# Reading a minibinder interface on a HicB-like antitoxin

The surface covered by the binder joins an exposed strand to a helix, with a hydrophobic patch bordered by acidic side chains. It belongs to a HicB-like antitoxin domain-containing protein from the Microgenomates group, and an 81-residue minibinder meets it mainly with its first two helices.

Target: MNHDIIRPMKQNIANYTVVINKEKRTGTKKTCYTAFVPTLGIATDADTLEEVQKEIQSLIQFHLECLVSEGEKIQIEDNNVLVARSQVSLPHNAQIATN

Starting binder: RIRIHFIIKSFRKAQNPPVQERYVRALLRALGLDESKEAELTAALRRWAETGDSEPLREIIRSGDNPEAVAEILAGVERTQ

Predicted complex (target, then binder):
């Protein structure tokens, strides 16, 4: 009885950090957008920013369904993920890659 | 529901073996295939990702025990070609 009476509302929504890079496709050199979800270790790509945002959401959904089908616990990204940027001085004589 | 284009993308781009293995297991289950087929299915997916040759994969899919899943997944392979 204890779990059923006072259990908090089942979580229906999860948020995941998505890192999006503008890149070039292998072989064609056409611009594409890659999306990576660090918490789940999954990625996809598309030709436009809008498309990759829809694609990664669909991929997350598919991935979570696969986890559930195997009885795996889902990693929730809440307050355990911090995103920071670091500013550093370049070493003397550094060569910068382009593109 | 099996999203074959995500499975093949995991072989082409991410190359994250634990994720690839999970998707292969999901595919096996959807097709009703025995776990002994895992290595063969993985090799067929890798072949498609590397060469564009999906026929070994299609042969394994056709051997599945669930006709509805077989038809849906084959259609997904065709759309993804």

All structures and binding outcomes here are computed predictions, not measurements. Each candidate is made from the best design so far and compared with it.

## The binder's helices

Problem: Binder Glu21, in the second helix, has no lasting target contact. Does alanine in its place make the predicted association less stable?

Solution: No, predicted stability is about the same. Alanine makes no lasting contact either, which probably explains the indifference. The starting design stays.

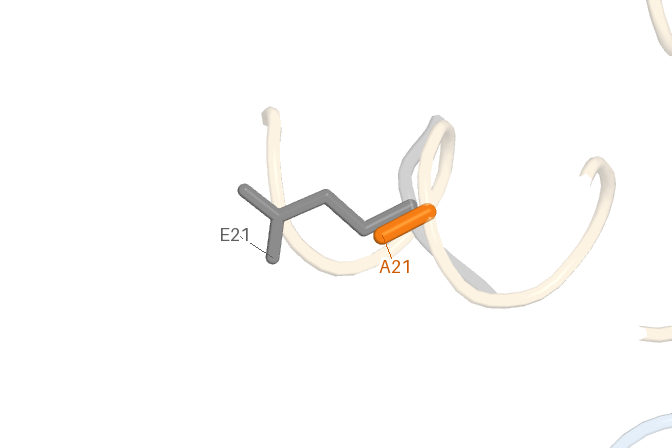
Alanine replaces binder Glu21 with no target residue near enough to draw; close-ups show old side chains gray, new ones orange and target residues blue. Dashes in these pictures mark polar contacts in a single prediction; the description keeps to bonds found in a majority of the models.

Problem: Binder Phe6 rests on target Ser58, Leu59 and Phe62, while binder Ser10 and Glu78 lack steady contacts. Are isoleucine, glycine and aspartate in their respective places deleterious to predicted binding?

Solution: Yes, severely so in the prediction, and no reliable complex emerges. Glycine may loosen the first helix, but no change is isolated.

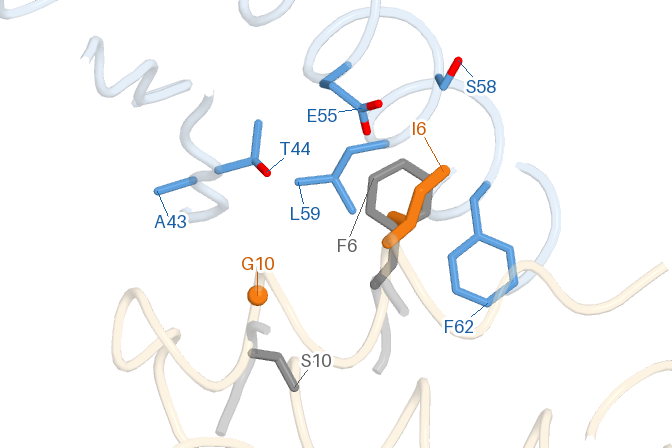
Isoleucine replaces binder Phe6 and glycine Ser10, near target Ala43, Leu59 and Phe62.

Problem: Binder Arg3, like Phe6, leans on target Phe62. Does proline in place of Arg3, with isoleucine in place of Phe6, bring about stronger predicted binding?

Solution: Yes, stronger binding is predicted, and both changes carry forward. Pro3 keeps the Phe62 contact, while Ile6 meets target Thr44, Glu55 and Leu59. Binder Ile2 now reaches Phe62, and binder Ser10 hydrogen-bonds to target Ala43's backbone. The helix may settle better against the strand, though neither change earns sole credit.

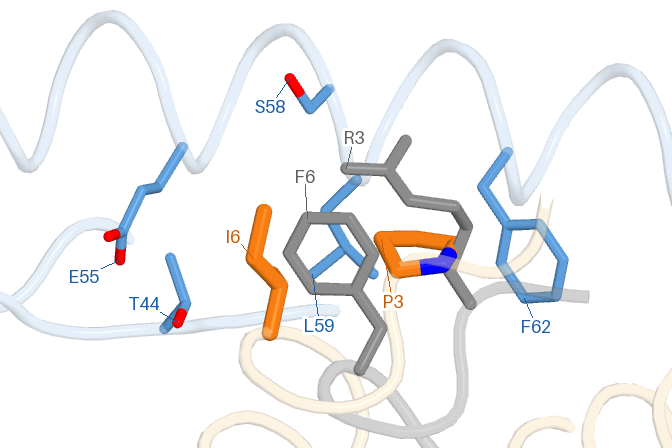
Isoleucine replaces binder Phe6 and proline Arg3, near target Thr44, Glu55, Leu59 and Phe62.

## The acidic rim and the strand edge

Problem: Binder Arg25 forms a salt bridge with target Glu70. Does glutamate in its place make the modelled association less stable?

Solution: Yes, modelled association becomes far less stable, with no dependable placement of the binder. Attraction to Glu70 presumably turns into repulsion.

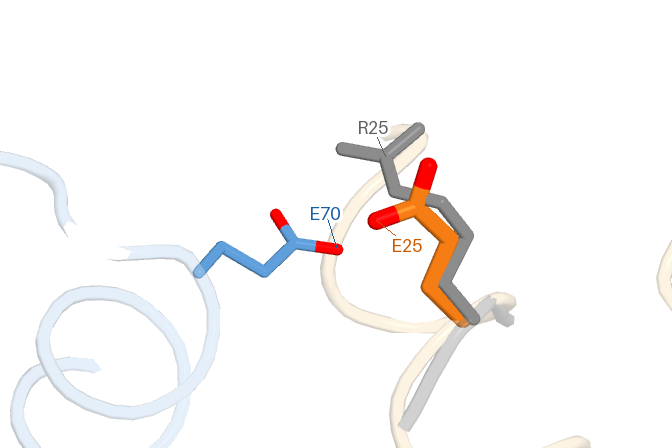
Glutamate replaces binder Arg25 near target Glu70, overlaid on the earlier design's pose.

Problem: Binder Lys9 touches target Thr44, hydrogen-bonds to Asp45's backbone and pairs with Glu55. Binder Tyr23 covers target Leu59, Phe62, His63 and Cys66, hydrogen-bonding to His63. Is arginine in place of Lys9, with serine in place of Tyr23, deleterious to predicted binding?

Solution: Yes, the predicted harm is large, and the binding arrangement is uncertain. Serine cannot cover what the ring covers, and arginine, though still positive, may fit poorly.

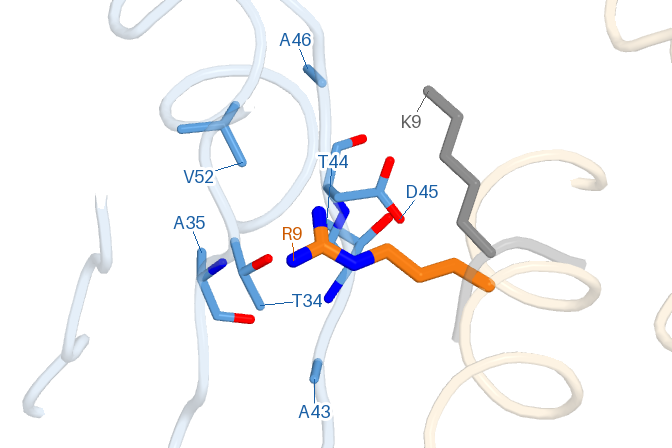
Arginine replaces binder Lys9 near target Thr44 and Asp45, overlaid on the earlier design's pose.

Problem: Binder Ser10 hydrogen-bonds to target Ala43's backbone. Does lysine in its place bring about stronger predicted binding?

Solution: No, predicted binding weakens. The hydrogen bond survives and salt bridges appear elsewhere, but binder Ile6, Lys9 and Lys13 each lose some packing against the strand. The longer side chain may crowd this edge.

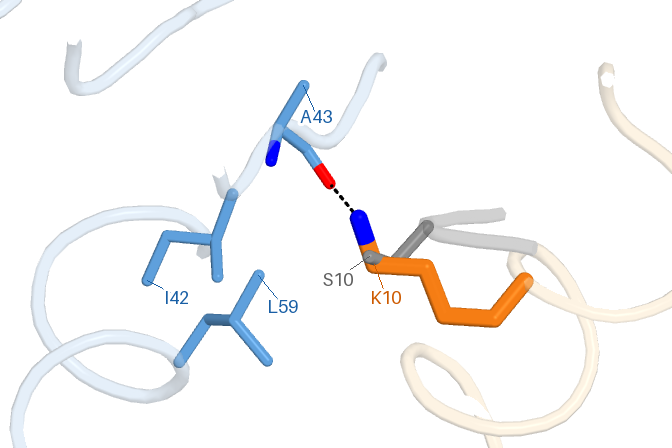
Lysine replaces binder Ser10 beside target Ile42, Ala43 and Leu59.

## Around target Phe62

Problem: Binder Ala26 sits against target Phe62. Does asparagine in its place make the computed association less stable?

Solution: Yes, computed stability falls sharply, and no convincing complex forms. A larger, polar side chain probably suits this close hydrophobic contact poorly.

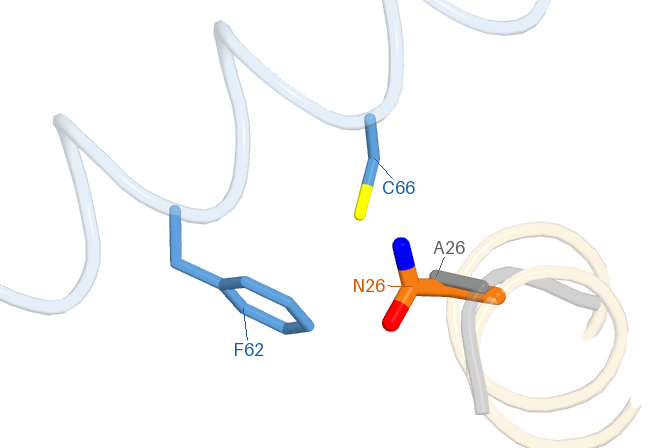
Asparagine replaces binder Ala26 near target Phe62 and Cys66.

Problem: Binder Ile2 touches target Phe62; binder Ile6 touches target Thr44, Glu55 and Leu59; binder Arg29 bonds to target Ser69 and Glu70. Is lysine in place of both Ile2 and Arg29, with methionine in place of Ile6, deleterious to predicted binding?

Solution: Yes, it is predicted to be highly deleterious. Lys2 leaves the target, Met6 shifts toward Ser58 and Phe62, and Lys29 only grazes Ser69, without the salt bridge. Any of these could contribute.

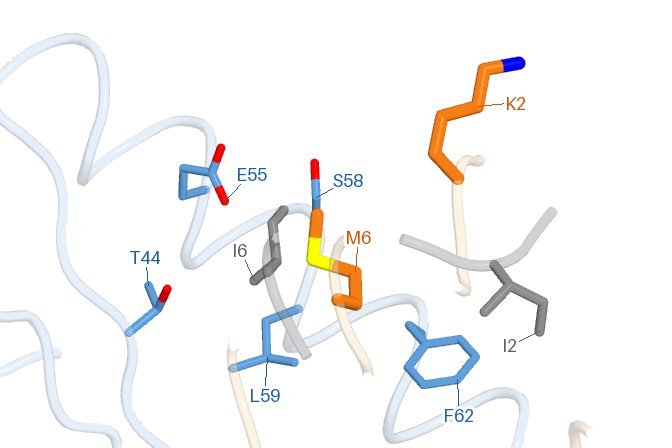
Methionine replaces binder Ile6 and lysine Ile2, near target Ser58, Leu59 and Phe62.

Problem: Binder Ile6 and Tyr23 flank target Leu59. Does leucine in place of Ile6, with serine in place of Tyr23, bring about stronger predicted binding?

Solution: No, weaker binding is predicted. Leu6 meets target Glu55, Ser58 and Leu59, but Ser23 retains only Phe62. Losing the ring and its His63 hydrogen bond is the likelier cost.

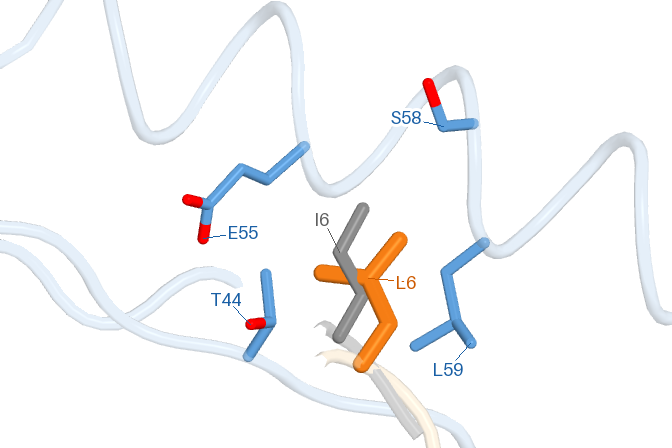
Leucine replaces binder Ile6 near target Thr44, Glu55, Ser58 and Leu59.

Problem: Binder Lys13 lies along target Ala43 and Asp45, while Tyr23 covers the hydrophobic patch. Does methionine in place of Lys13, with lysine in place of Tyr23, make the predicted association less stable?

Solution: Yes, predicted association is much less stable, and the binder's position is unresolved. Removing a positive charge near Asp45 and adding one to the patch could both hurt.

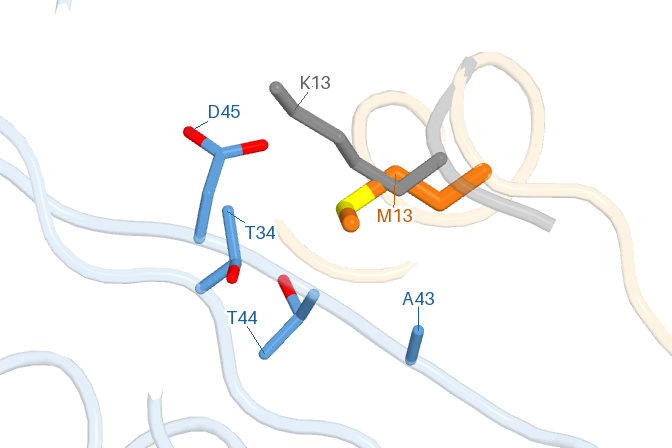
Methionine replaces binder Lys13 near target Thr34, Ala43 and Asp45.

## From the strand to the end of the target helix

Problem: Binder Ile2 touches target Phe62, binder Lys13 lines the strand, and binder Arg29 holds target Ser69 and Glu70. Are valine, histidine and lysine in their respective places deleterious to modelled binding?

Solution: Yes, modelled binding suffers greatly. His13 adds target Thr34 and Thr44 and hydrogen-bonds to Asp45, but Val2 merely brushes Phe62 and Lys29 loses the salt bridge. Lysine may be unable to span Ser69 and Glu70 as arginine does.

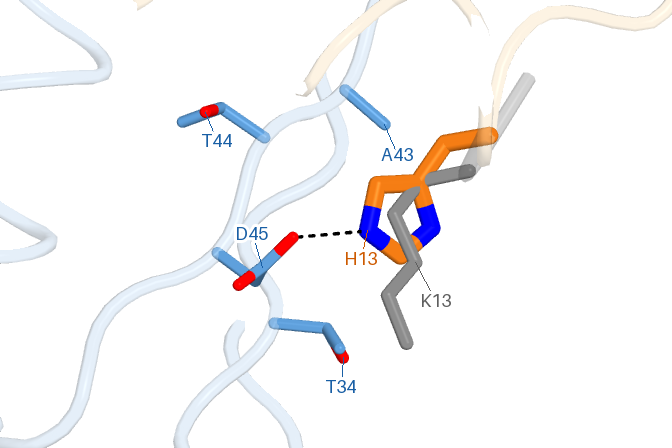
Histidine replaces binder Lys13 near target Thr34, Ala43, Thr44 and Asp45.

Problem: Binder Ser10 bonds to target Ala43, and binder Val19 nestles against target Ile42 and His63. Does tryptophan in place of Ser10, with tyrosine in place of Val19, bring about stronger predicted binding?

Solution: No, predicted binding weakens greatly. Trp10 touches Ile42 but loses the Ala43 bond; Tyr19 keeps His63 and hydrogen-bonds to target Leu40's backbone. Binder Ile6 and Lys13 lose strand packing, suggesting too much bulk.

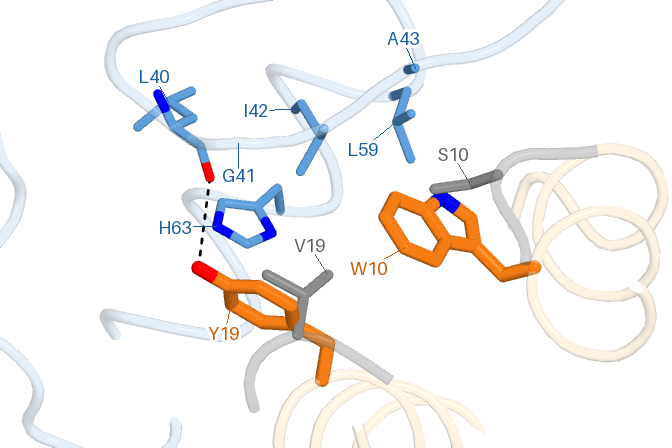
Tyrosine replaces binder Val19 and tryptophan Ser10, near target Leu40, Ile42, Ala43 and His63.

Problem: Binder Ile6 sits by target Thr44, Glu55 and Leu59, and binder Ala26 by target Phe62. Does tyrosine in place of Ile6, with leucine in place of Ala26, make the computed association less stable?

Solution: Yes, computed association is far less stable, with no trustworthy arrangement. Both side chains grow, so crowding is plausible at either site.

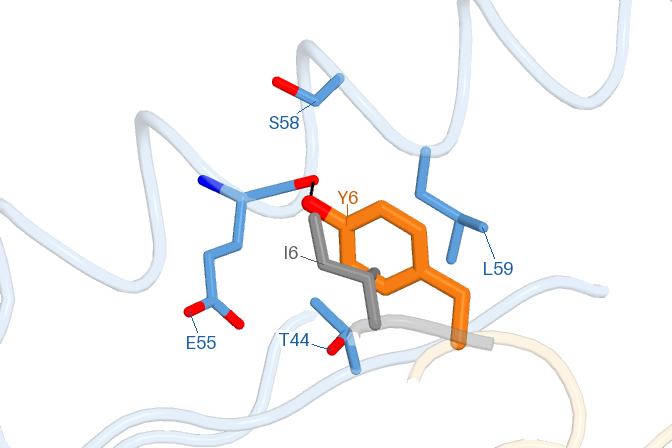
Tyrosine replaces binder Ile6 near target Thr44, Glu55, Ser58 and Leu59.

Problem: Binder Arg25 both lies against target Glu70 and pairs with its charge. Is methionine in its place deleterious to predicted binding?

Solution: Yes, the predicted loss is large. Methionine holds no lasting contact. With the glutamate result, this suggests the position needs positive charge, and that avoiding repulsion is insufficient.

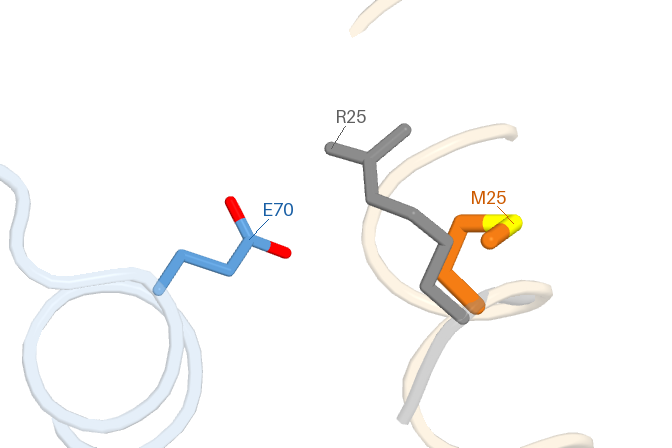
Methionine replaces binder Arg25 near target Glu70.

Problem: Binder Lys13 touches target Ala43 and Asp45, and binder Tyr23 bonds to target His63. Does valine in place of Lys13, with arginine in place of Tyr23, bring about stronger predicted binding?

Solution: No, predicted binding is far weaker, and no credible complex appears. Again a charge enters the hydrophobic patch while another leaves the strand, so their effects remain entangled.

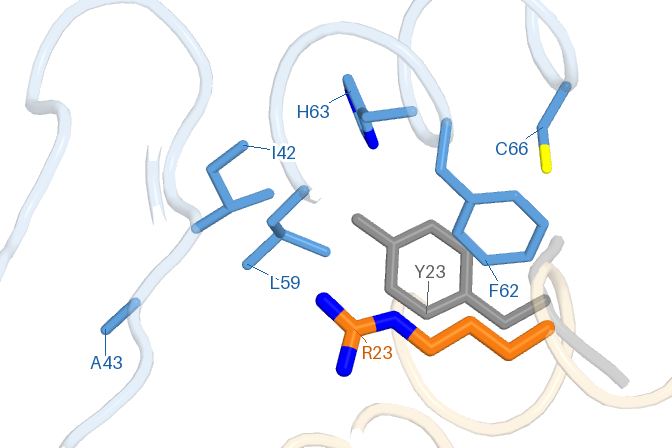
Arginine replaces binder Tyr23 near target Leu59, Phe62, His63 and Cys66.

## The binder's N-terminal segment and its neighbours

Problem: Binder Ile2 rests on target Phe62. Does valine in its place make the predicted association less stable?

Solution: No, predicted association becomes more stable, and Val2 carries forward. It still touches Phe62, while binder Lys13 loses target Ala43; these contacts do not explain the gain. Valine's earlier companions, His13 and Lys29, now look likelier causes of that candidate's decline.

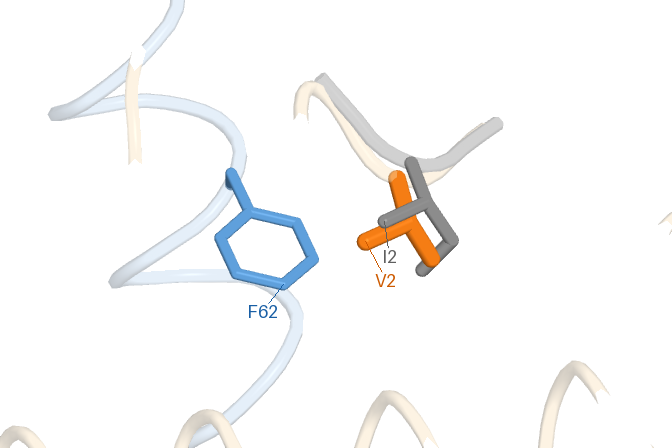
Valine replaces binder Ile2 beside target Phe62.

Problem: Binder Val2 touches target Phe62, binder Ile6 touches target Thr44, Glu55 and Leu59, and binder Glu40 has no steady contact. Are alanine, leucine and alanine in their respective places deleterious to predicted binding?

Solution: No, they are predicted to be advantageous, and all carry forward. Ala2 only skims Phe62, Leu6 trades Thr44 for target Ser58, and Ala40 stays out of contact. Binder Lys13 regains target Ala43. Leucine may suit the helix better, but its share is not isolated.

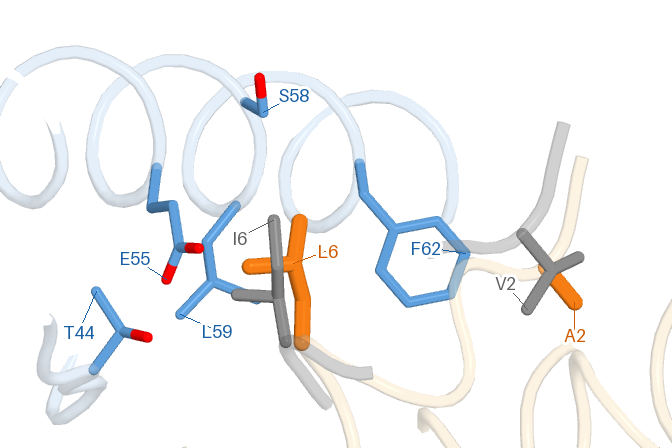
Leucine replaces binder Ile6 and alanine Val2, near target Glu55, Ser58, Leu59 and Phe62.

Problem: Binder Lys13 lies against target Ala43 and Asp45. Does histidine in its place bring about stronger predicted binding?

Solution: No, predicted binding weakens. His13 reaches target Thr34 and Thr44 and hydrogen-bonds to Asp45, but binder Lys9, Ser10 and Ala14 lose strand contacts. The ring's gains seem to come at its neighbours' expense.

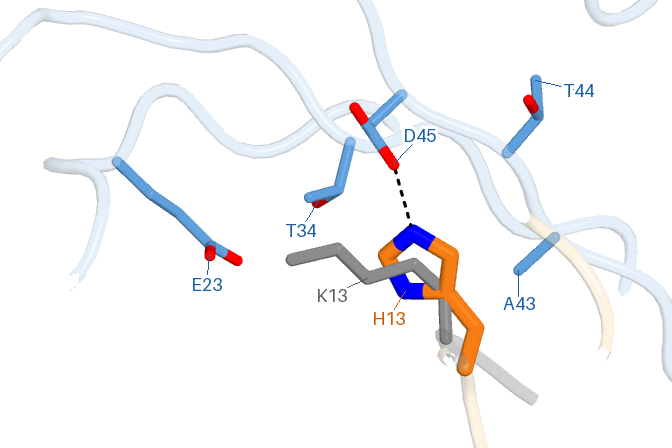
Histidine replaces binder Lys13 near target Thr34, Ala43, Thr44 and Asp45.

Problem: Binder Ile7 touches target Phe62, binder Ala14 touches target Ile42, and binder Tyr23 spans the patch. Do valine, glycine and methionine in their respective places make the modelled association less stable?

Solution: Yes, modelled stability drops steeply. Val7 keeps Phe62, Gly14 loses contact, and Met23 reaches only Phe62. New polar contacts elsewhere apparently cannot replace the lost packing.

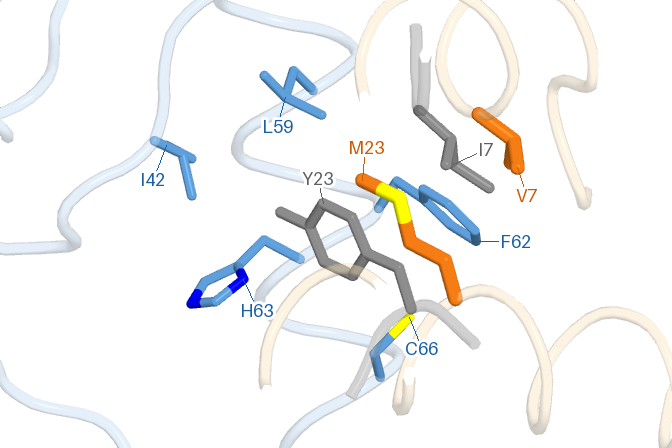
Methionine replaces binder Tyr23 and valine Ile7, near target Leu59, Phe62 and His63.

## The whole interface

The best design overall carries Ala2, Pro3, Leu6 and Ala40. It is predicted to bind far better than the starting design, with a confidently modelled interface.

Final binder: RAPIHLIIKSFRKAQNPPVQERYVRALLRALGLDESKEAALTAALRRWAETGDSEPLREIIRSGDNPEAVAEILAGVERTQ

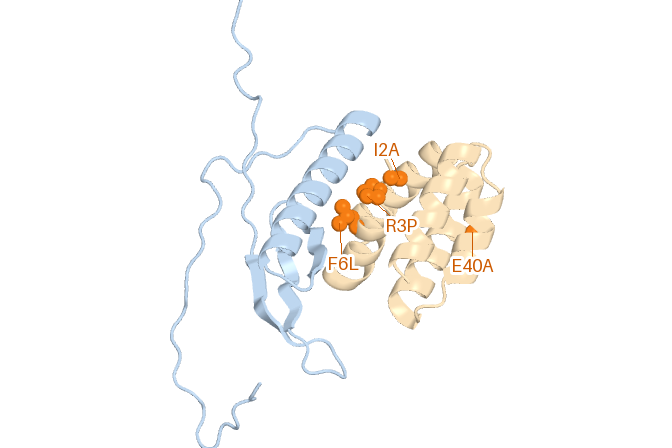
The final complex shows the target pale blue, the binder pale orange and side chains differing from the start as orange spheres.

On the hydrophobic patch, the predictions favor binder Tyr23 across target Leu59, Phe62, His63 and Cys66. Every replacement fares worse, although each comes with other changes. Binder Pro3, Ile7 and a small Ala26 surround Phe62, with leucine or isoleucine at binder position 6 against Leu59. Position 2 can be small.

Along the target strand, they favor binder Lys9 and Lys13 near Asp45, a compact Ser10 bonded to Ala43's backbone, and modest Ala14 and Val19 against Ile42. Binder Asn16 bonds to target Gly41's backbone. At target Glu70, they favor binder Arg22, Arg25 and Arg29, with the clearest evidence for Arg25.

The predictions argue against removing that positive charge, enlarging binder positions 10 or 26, putting charge into the hydrophobic patch, and accepting new contacts that displace existing ones along the strand.